The starting design is an antibody Fv modelled against UPF0102 protein SACS_1235 from Acetobacteraceae. It sits along a target helix, touching it with CDR-H2, CDR-H3 and CDR-L3.

Target sequence: MAYQAGKQAEDAAAEFLARQGYTPLARRLRTPCGEIDLLVANDEWLLAIEVKQRTTLSEARYALSPQQSQRLLRAFAFILETRPDWQRPNTRLDVLVIDKTGRIEQIEDALRLY

Starting design: VH: QVQLVQSGAEVKKPGSSVKVSCKASGGAFSKYGINWVRQAPGQGLEWMGGILIIFDLINYAQKFQGRVTITADKSTSTAYMELSSLRSEDTAVYYCARPRRKHSYQLSPLDVWGQGTTVTVSS VL: QSVLTQPPSASGTPGQRVTISCSGSSSNIGSLKVNWYQQLPGTAPKLLIYDNNKRPSGVPDRFSGSKSGTSASLAISGLQSEDEADYYCAAGDLSSLTQVFGGGIKLTVL

Predicted starting complex, target first:
């Protein structure tokens, strides 16, 4: 079962991405297609981030459900179409998984189906 | 120098299906969307649907939901639109078009247009 | 009926300025940017103006666009005989999440 992350988990995710050199563009960004937890960018990448909170990282090793994936992709596509100023050469949607000890695992390109 | 080249004209009977192809050249096919717009004789432009290829996201105008299928083949840089259960009022020129901006399809200005495919539905 | 409303026709004489109108709603022109397409007889549409007032490369600066509230205008100054065409306004629409078009306006150059 996927948890929706609380504000503290999203704060930790944003700080983690800031230390990786990403500039925050938006948090809890609402669109007609759904909400994006975090949107961050550097010169090369625009990243949409879904934040998940789990008891352990092994429990949190999860691809998004097809329904969640579809919602997030449509929300991200809406942002790409309506905010060309935020576009970068590359785009990706990642999942950040945070366990109860505060450890973070970044699952890059998390919407690819295996 | 992006070009969109569509398949040739078709004459179809009511109740059948038509599948129109749209081959892209000279560009990054998978980074763009493809839209389908039709125009009945003497009438205006009507958006049918589109696909955002990078995310495999598809949207259809409500009028065509259930009759239209849009697909894309990255390996051949070709998009397809199939319209089923054809009626005489489906007689039109069918255009594919690519938006001006990457990573967009349904809300964006359409920059590159195919030459159009005339579909005639008659008994 | 088209979602965006345009008059069915307009006319002008060479050298004159013509303004072509387009009316929509808060869910389309009021919220999103307006694009204009020119369609010469027997040809595919061509993007003429995008994002309210920007011209693609190769479109002369005598074509200009503007938007106010839920309405948009295309102005053509220094009208030429080759400007005789159909003109369509278009916008995205937030209520349907689709692209919507005006019904088109036939411009005749007298």
């Amino acid at each position: 079962m996927a948890y929706q992350a609380g504000k503290q988990a999203e704060d930790a995710a944003a700080e983690f991405l800031a230390r990786q050199g990403y500039t925050p563009l938006a948090r809890r960004l609402r669109t007609p297609c759904g909400e994006i937890d975090l949107l961050v960018a550097n010169d090369e990448w625009l990243l949409a981030i879904e934040v998940k909170q789990r008891t352990t990282l092994s429990e949190a090793r999860y691809a998004l459900s097809p329904q969640q994936s579809q919602r997030l992709l449509r929300a991200f596509a809406f942002i790409l179409e309506t905010r060309p100023d935020w576009q970068r050469p590359n785009t990706r949607l990642d999942v950040l998984v945070i366990d109860k000890t505060g450890r973070i695992e970044q699952i890059e390109d998390a919407l690819r189906l295996y | 120098q992006v070009q969109l080249v569509q398949s040739g004209a078709e004459v179809k009977k009511p109740g059948s299906s038509v599948k129109v192809s749209c081959k892209a050249s000279g560009g990054a096919f998978s980074k763009y969307g493809i839209n389908w717009v039709r125009q009945a004789p003497g009438q205006g432009l009507e958006w049918m649907g589109g696909i955002l290829i990078i995310f495999d996201l598809i949207n259809y105008a409500q009028k065509f939901q259930g009759r239209v299928t849009i697909t894309a083949d990255k390996s051949t840089s070709t998009a397809y639109m199939e319209l089923s259960s054809l009626r005489s009022e489906d007689t039109a020129v069918y255009y594919c078009a690519r938006p001006r901006r990457k990573h967009s399809y349904q809300l964006s200005p359409l920059d590159v247009w195919g030459q159009g495919t005339t579909v005639t539905v008659s008994s | 009926q088209s979602v965006l409303t345009q008059p069915p026709s307009a006319s002008g004489t060479p050298g004159q300025r013509v303004t072509i109108s387009c009316s929509g709603s808060s869910s389309n022109i009021g919220s999103l940017k307006v694009n204009w397409y020119q369609q010469l007889p027997g040809t595919a549409p061509k993007l003429l103006i995008y994002d309210n007032n920007k011209r693609p490369s190769g479109v002369p600066d005598r074509f200009s666009g503007s938007k106010s509230g839920t309405s948009a205008s295309l102005a053509i100054s220094g009208l030429q005989s080759e400007d005789e065409a159909d003109y369509y306004c278009a916008a995205g629409d937030l209520s349907s999440l689709t692209q919507v078009f005006g019904g088109g306006i036939k411009l005749t150059v007298l």

Numbering is sequential along each chain. In CDR-H2, heavy-chain F55 and L57 together cover target L73, R74, F76 and L80. In CDR-H3, heavy-chain residues 104 to 108 gather around target E81, while residues 101 to 103 reach toward the loop and strand beyond the helix. Light-chain L94 and L97 rest against target F78. All structures and changes in binding described here come from computation, not measurement.

## Design 1: heavy-chain S108Y

Q: If heavy-chain S108Y goes into CDR-H3, is the modelled complex more or less stable?

A: Far less stable, so the start remains the running best. Serine hydrogen-bonds to target E81, whereas the tyrosine variant cannot be placed reliably on the target. The ring may be too large for this spot.

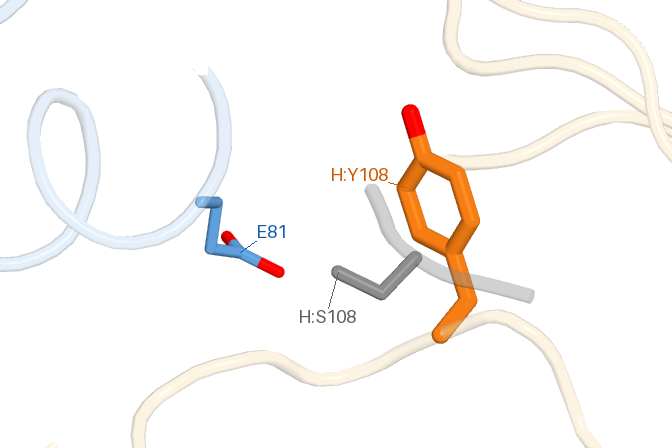
Heavy-chain S108Y is laid onto the earlier pose, with the old side chain gray, the new one orange and target E81 blue. The close-ups each come from a single predicted structure, whose polar contacts are dashed; only those that persist from model to model count as bonds in the text.

## Design 2: heavy-chain S104T

Q: Does heavy-chain S104T, in CDR-H3, tend to improve or spoil predicted binding?

A: It improves it, and the mutation is carried forward. Both residues lie against target E81, but the binder shifts position. Threonine keeps the hydroxyl and adds a methyl group, which may fill space or steady the loop.

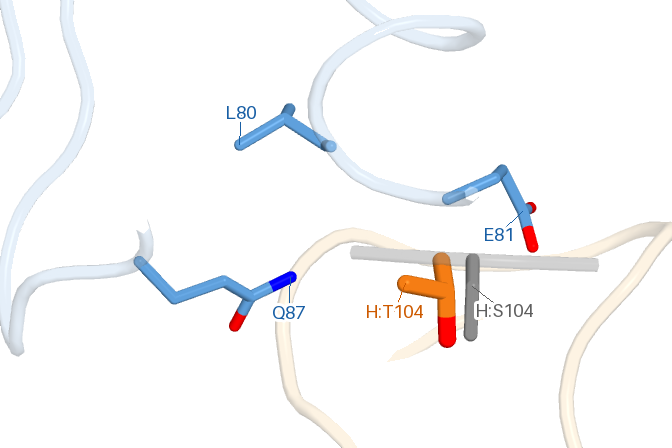
Heavy-chain S104T is shown with target L80, E81 and Q87.

## Design 3: heavy-chain S108M

Q: Would heavy-chain S108M be expected to make binding worse or better?

A: Far worse, and serine stays. In the running best it hydrogen-bonds to target E81 through both backbone and side chain. Methionine only leans against that glutamate, in a shifted pose. A longer, nonpolar side chain seems a poor substitute for a hydroxyl beside a carboxylate.

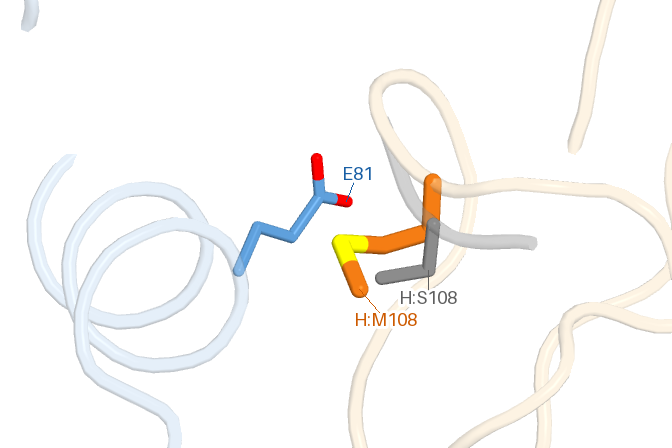
Heavy-chain S108M appears beside target E81.

## Design 4: heavy-chain I58T

Q: In predicted binding, is heavy-chain I58T an improvement or a regression over the running best?

A: An improvement, and it joins heavy-chain S104T. This CDR-H2 position hydrogen-bonds to target R74 through its backbone both before and after. The pose moves, but the unchanged contact does not explain the gain.

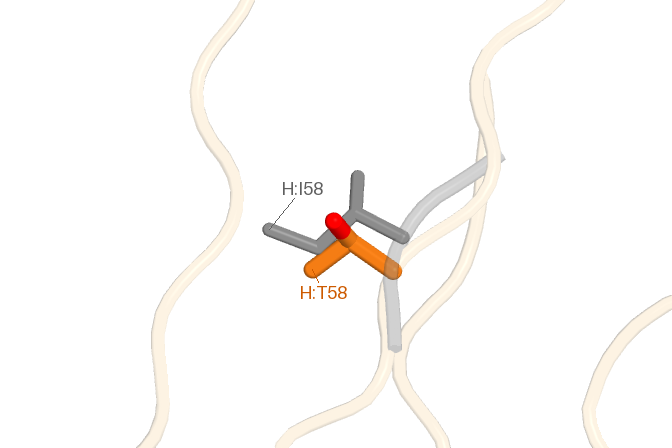
Heavy-chain I58T is shown with no target residue near enough to draw.

## Design 5: heavy-chain F55Y

Q: With heavy-chain F55Y in CDR-H2, is the complex predicted to be more or less stable?

A: Less stable, so phenylalanine stays. Its ring lies against target L73 and F76, while tyrosine keeps L73 and trades F76 for L111. The added hydroxyl may suit this hydrophobic patch poorly.

Elsewhere, heavy-chain K31 loses hydrogen bonds to target P89 and N90. New packing by heavy-chain R101 and T104 apparently does not compensate, nor does separating the like charges of heavy-chain K74 and target R112.

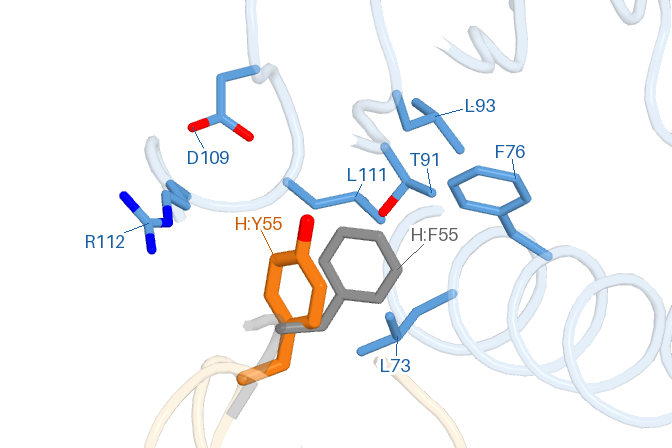
Heavy-chain F55Y is shown among target residues including L73, F76 and L111.

## Design 6: heavy-chain S108I

Q: Is heavy-chain S108I expected to improve binding or spoil it?

A: It is expected to spoil it badly, and is dropped. Both of serine's hydrogen bonds to target E81 disappear, and the binder takes a different pose, with isoleucine against target R112 and Y114. This suggests that the original arrangement cannot accommodate a branched, nonpolar group here.

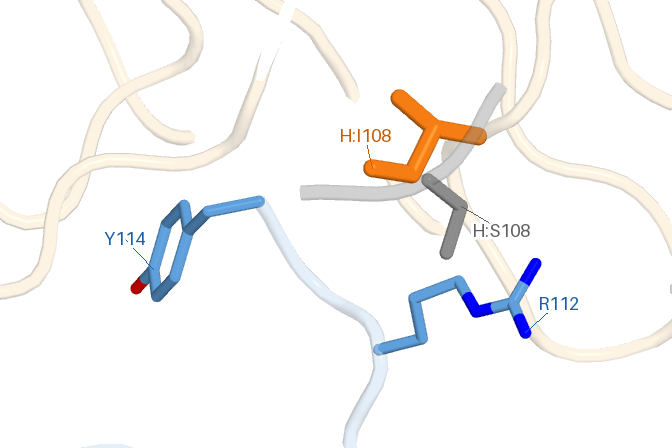
Heavy-chain S108I is shown with target R112 and Y114, the old binder laid onto the new pose.

## Design 7: heavy-chain I54W

Q: Would heavy-chain I54W, in CDR-H2, make modelled binding worse or better?

A: Worse, leaving the running best unchanged. Isoleucine only grazes target T91 and R112, and tryptophan grazes T91 alone. Heavy-chain K31 loses its hydrogen bonds to target P89 and N90, and heavy-chain H103 loses its packing with N90. The large ring seems to disturb its neighbours while adding little itself.

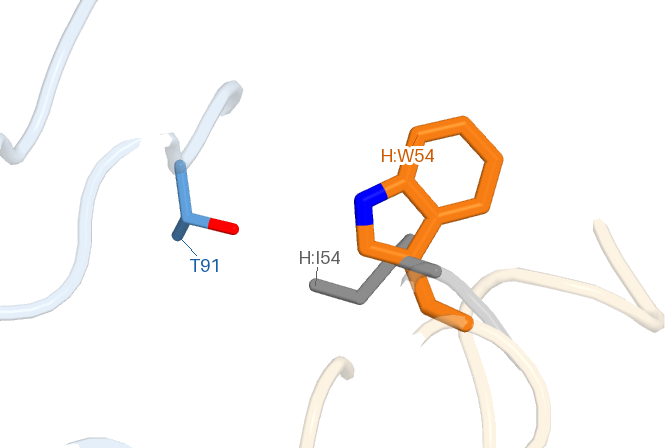
Heavy-chain I54W appears near target T91.

## Design 8: heavy-chain K102I

Q: Is heavy-chain K102I, in CDR-H3, a predicted improvement or a regression?

A: An improvement, and it becomes the running best. Lysine makes a backbone hydrogen bond to target Q87, while isoleucine instead settles against Q87 and P89 in the target loop. A nonpolar side chain suits a proline ring, which may outweigh losing that bond and another between heavy-chain K31 and target N90.

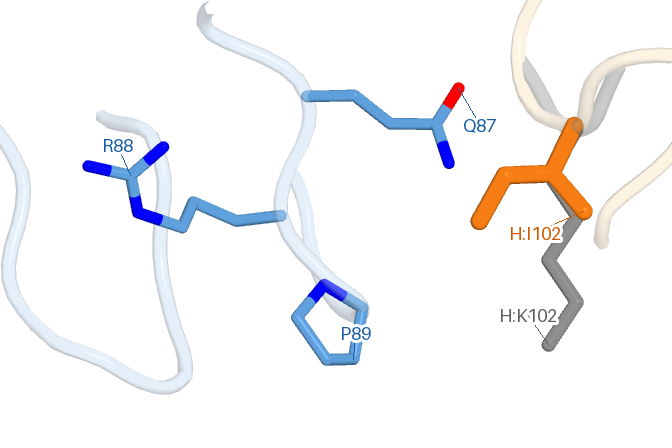
Heavy-chain K102I is shown with target Q87, R88 and P89.

## Design 9: heavy-chain R101G

Q: If CDR-H3 takes heavy-chain R101G, is the computed complex more or less stable?

A: Less stable, so arginine is retained. It hydrogen-bonds to the backbone of target L80 and E81 and rests on P84. Glycine, with no side chain, merely brushes target Q87 and may also loosen the loop. Heavy-chain I102 gains a backbone hydrogen bond to target Q87, apparently too little in return.

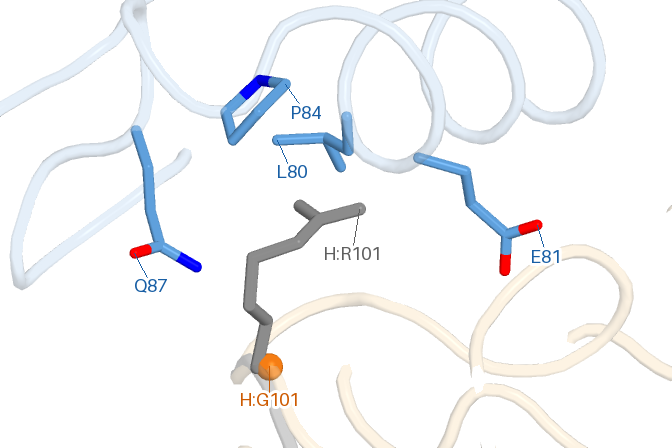
Heavy-chain R101G is shown with target L80, E81, P84 and Q87.

## Design 10: heavy-chain Y105D

Q: Does heavy-chain Y105D, in CDR-H3, help or harm predicted binding?

A: It harms it greatly and is set aside. Tyrosine's backbone hydrogen bond to target E81 gives way to a faint contact, and heavy-chain R101 loses its bond to the E81 backbone. Repulsion between aspartate and glutamate is a plausible cause. New hydrogen bonds from heavy-chain N59 and I102 to target R74 and Q87, respectively, do not rescue the design.

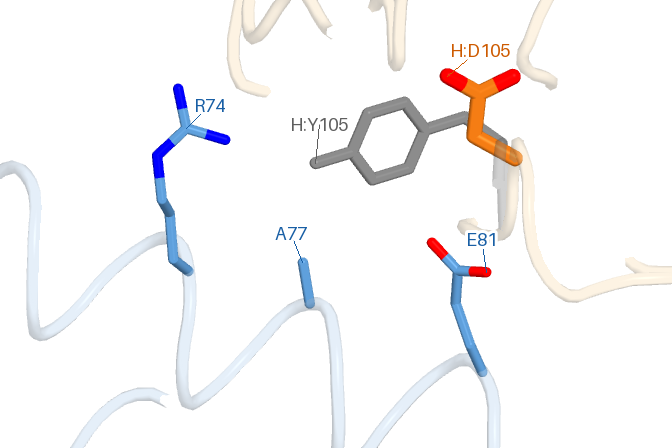
Heavy-chain Y105D appears with target R74, A77 and E81.

## Design 11: heavy-chain L57Y

Q: Would heavy-chain L57Y, in CDR-H2, leave expected binding better or worse?

A: Much worse, so leucine stays. It fits against target L73 and R74, whereas tyrosine keeps only L73. Hydrogen bonds from heavy-chain T58 to target R74 and from heavy-chain S108 to target E81 also go. The bulkier ring may keep both loops from seating closely on the helix.

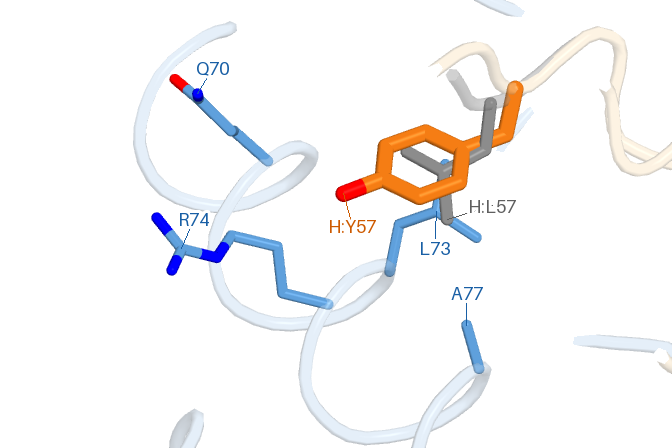
Heavy-chain L57Y is shown with target Q70, L73, R74 and A77.

## Design 12: heavy-chain I102V

Q: For computed binding, is heavy-chain I102V an advance or a regression over the running best?

A: A large regression, and isoleucine is kept. Its packing against target Q87 and P89 is lost as the binder adopts another pose, where valine's backbone hydrogen-bonds to target R112. Valine is just one carbon smaller, so reach may matter here as well as nonpolar character.

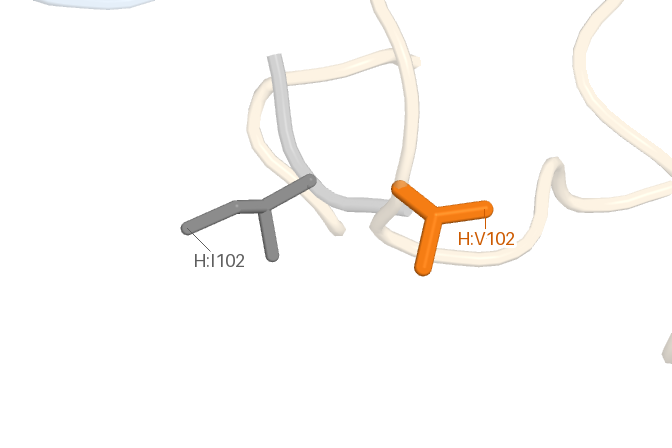
Heavy-chain I102V is shown with the old binder laid onto the new pose and no target residue close enough to draw.

## Design 13: heavy-chain H103M

Q: With heavy-chain H103M in CDR-H3, does the modelled complex become more or less stable?

A: Much less stable, so histidine remains. It contacts target L80 on the helix and N90 and T91 on the strand, while methionine reaches only L80. Heavy-chain R101 gains packing with target Q87 but loses its bond to the E81 backbone, and heavy-chain I102 stops packing against Q87. The flat, polar ring may bridge helix and strand in a way a flexible chain cannot.

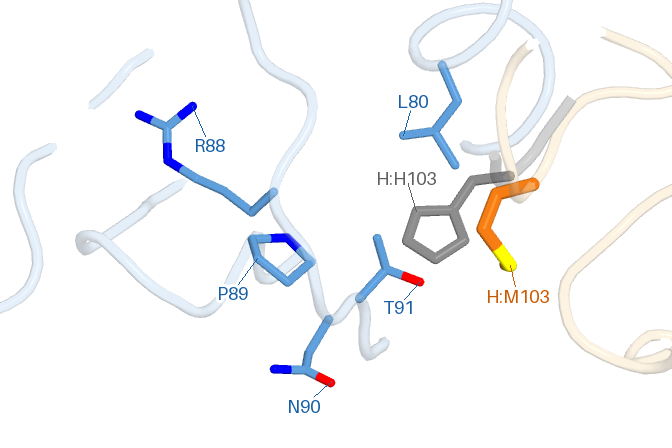
Heavy-chain H103M is shown with target L80, R88, P89, N90 and T91.

## Design 14: light-chain L32I

Q: Does light-chain L32I, in CDR-L1, tend to improve or spoil predicted binding?

A: It seems to do neither, and the running best stands. Leucine only skims target T82, and isoleucine has no consistent target contact. There is probably little to lose at this edge of the interface.

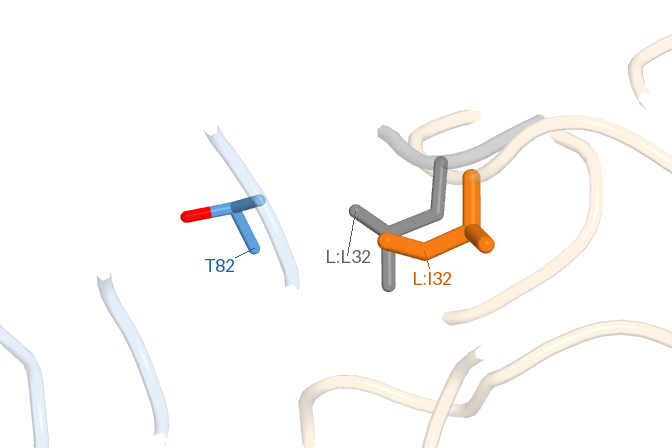
Light-chain L32I appears near target T82.

## Design 15: heavy-chain Q106N

Q: Would heavy-chain Q106N, in CDR-H3, make computed binding worse or better?

A: Neither to any clear degree, so glutamine stays. Both residues hydrogen-bond to target E81 through the backbone, which probably explains why a shorter amide side chain is tolerated.

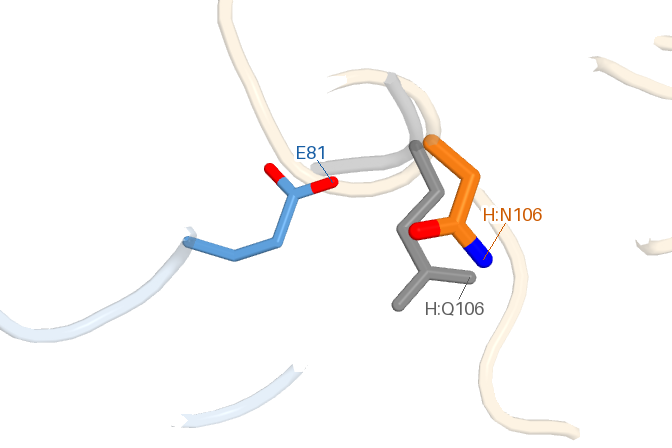
Heavy-chain Q106N is shown beside target E81.

## Design 16: light-chain L97Y

Q: In predicted binding, is light-chain L97Y, in CDR-L3, an improvement or a regression?

A: Neither; it performs about on par and is not carried forward. Tyrosine keeps leucine's contact with target F78, adds one with C33 and hydrogen-bonds to the R74 backbone. Heavy-chain F55 also picks up target L80. The contacts do not explain why these additions bring no clear gain.

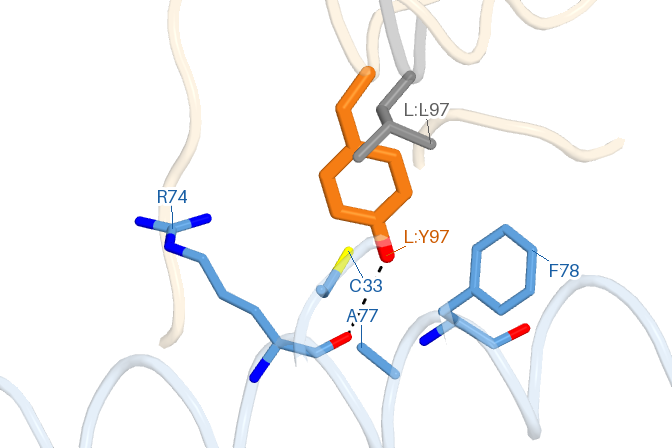
Light-chain L97Y is shown with target C33, R74, A77 and F78.

## Design 17: heavy-chain S108Y

Q: If heavy-chain S108Y goes into the present running best, is the predicted complex more or less stable?

A: Far less stable, and serine is kept, with its two hydrogen bonds to target E81. As in design 1, the tyrosine variant yields no trustworthy placement. The mutations adopted since then apparently make no room for the ring.

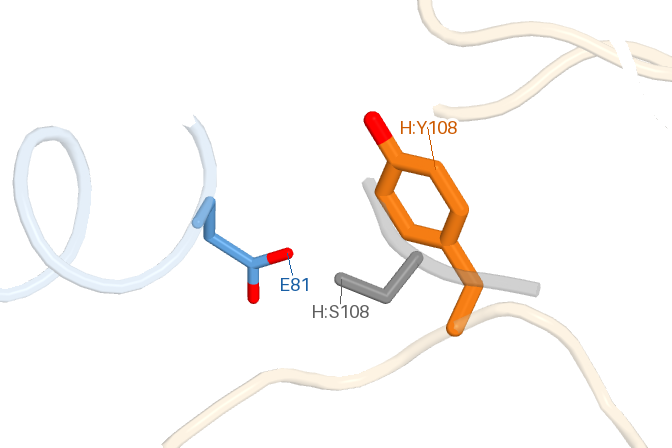
Heavy-chain S108Y is laid onto the earlier pose beside target E81.

## What this target wants

The best design overall is design 8, which carries heavy-chain I58T, K102I and S104T. It is predicted to bind far better than the start, and its interface is modelled with confidence.

Final design: VH: QVQLVQSGAEVKKPGSSVKVSCKASGGAFSKYGINWVRQAPGQGLEWMGGILIIFDLTNYAQKFQGRVTITADKSTSTAYMELSSLRSEDTAVYYCARPRRIHTYQLSPLDVWGQGTTVTVSS VL: QSVLTQPPSASGTPGQRVTISCSGSSSNIGSLKVNWYQQLPGTAPKLLIYDNNKRPSGVPDRFSGSKSGTSASLAISGLQSEDEADYYCAAGDLSSLTQVFGGGIKLTVL

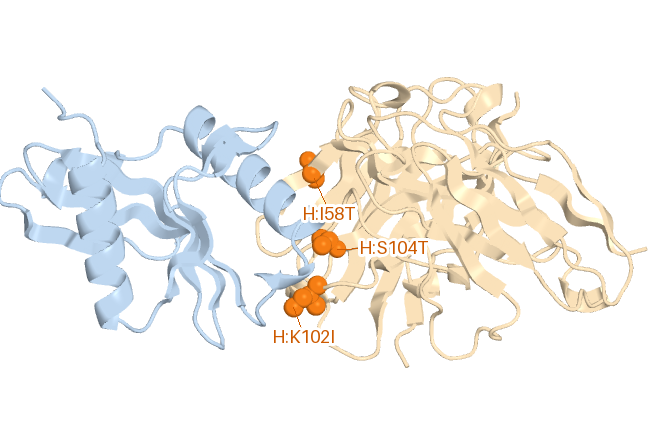
The whole final complex is shown with the target pale blue, the binder pale orange and the side chains that differ from the start as orange spheres.

The predictions favor a CDR-H3 that surrounds target E81 with backbone hydrogen bonds from heavy-chain residues 105 to 108. On the heavy chain, they prefer a small serine at 108, threonine over serine at 104, and tyrosine over aspartate at 105. They also favor heavy-chain R101 to reach the helix backbone, I102 to cover target Q87 and P89, and H103 to span helix and strand.

Around target L73, the predictions favor nonpolar heavy-chain F55 and L57, with threonine at 58. Light-chain leucines 94 and 97 cover target F78 together with heavy-chain L107. There is some latitude at light-chain 32 and 97 and heavy-chain 106.

On the heavy chain, the predictions argue against larger side chains at 54 and 108, tyrosine at 55 or 57, and an acidic residue at 105, close to target E81. They also disfavor trimming heavy-chain 101 to glycine or 102 to valine, and replacing the ring at 103 with methionine.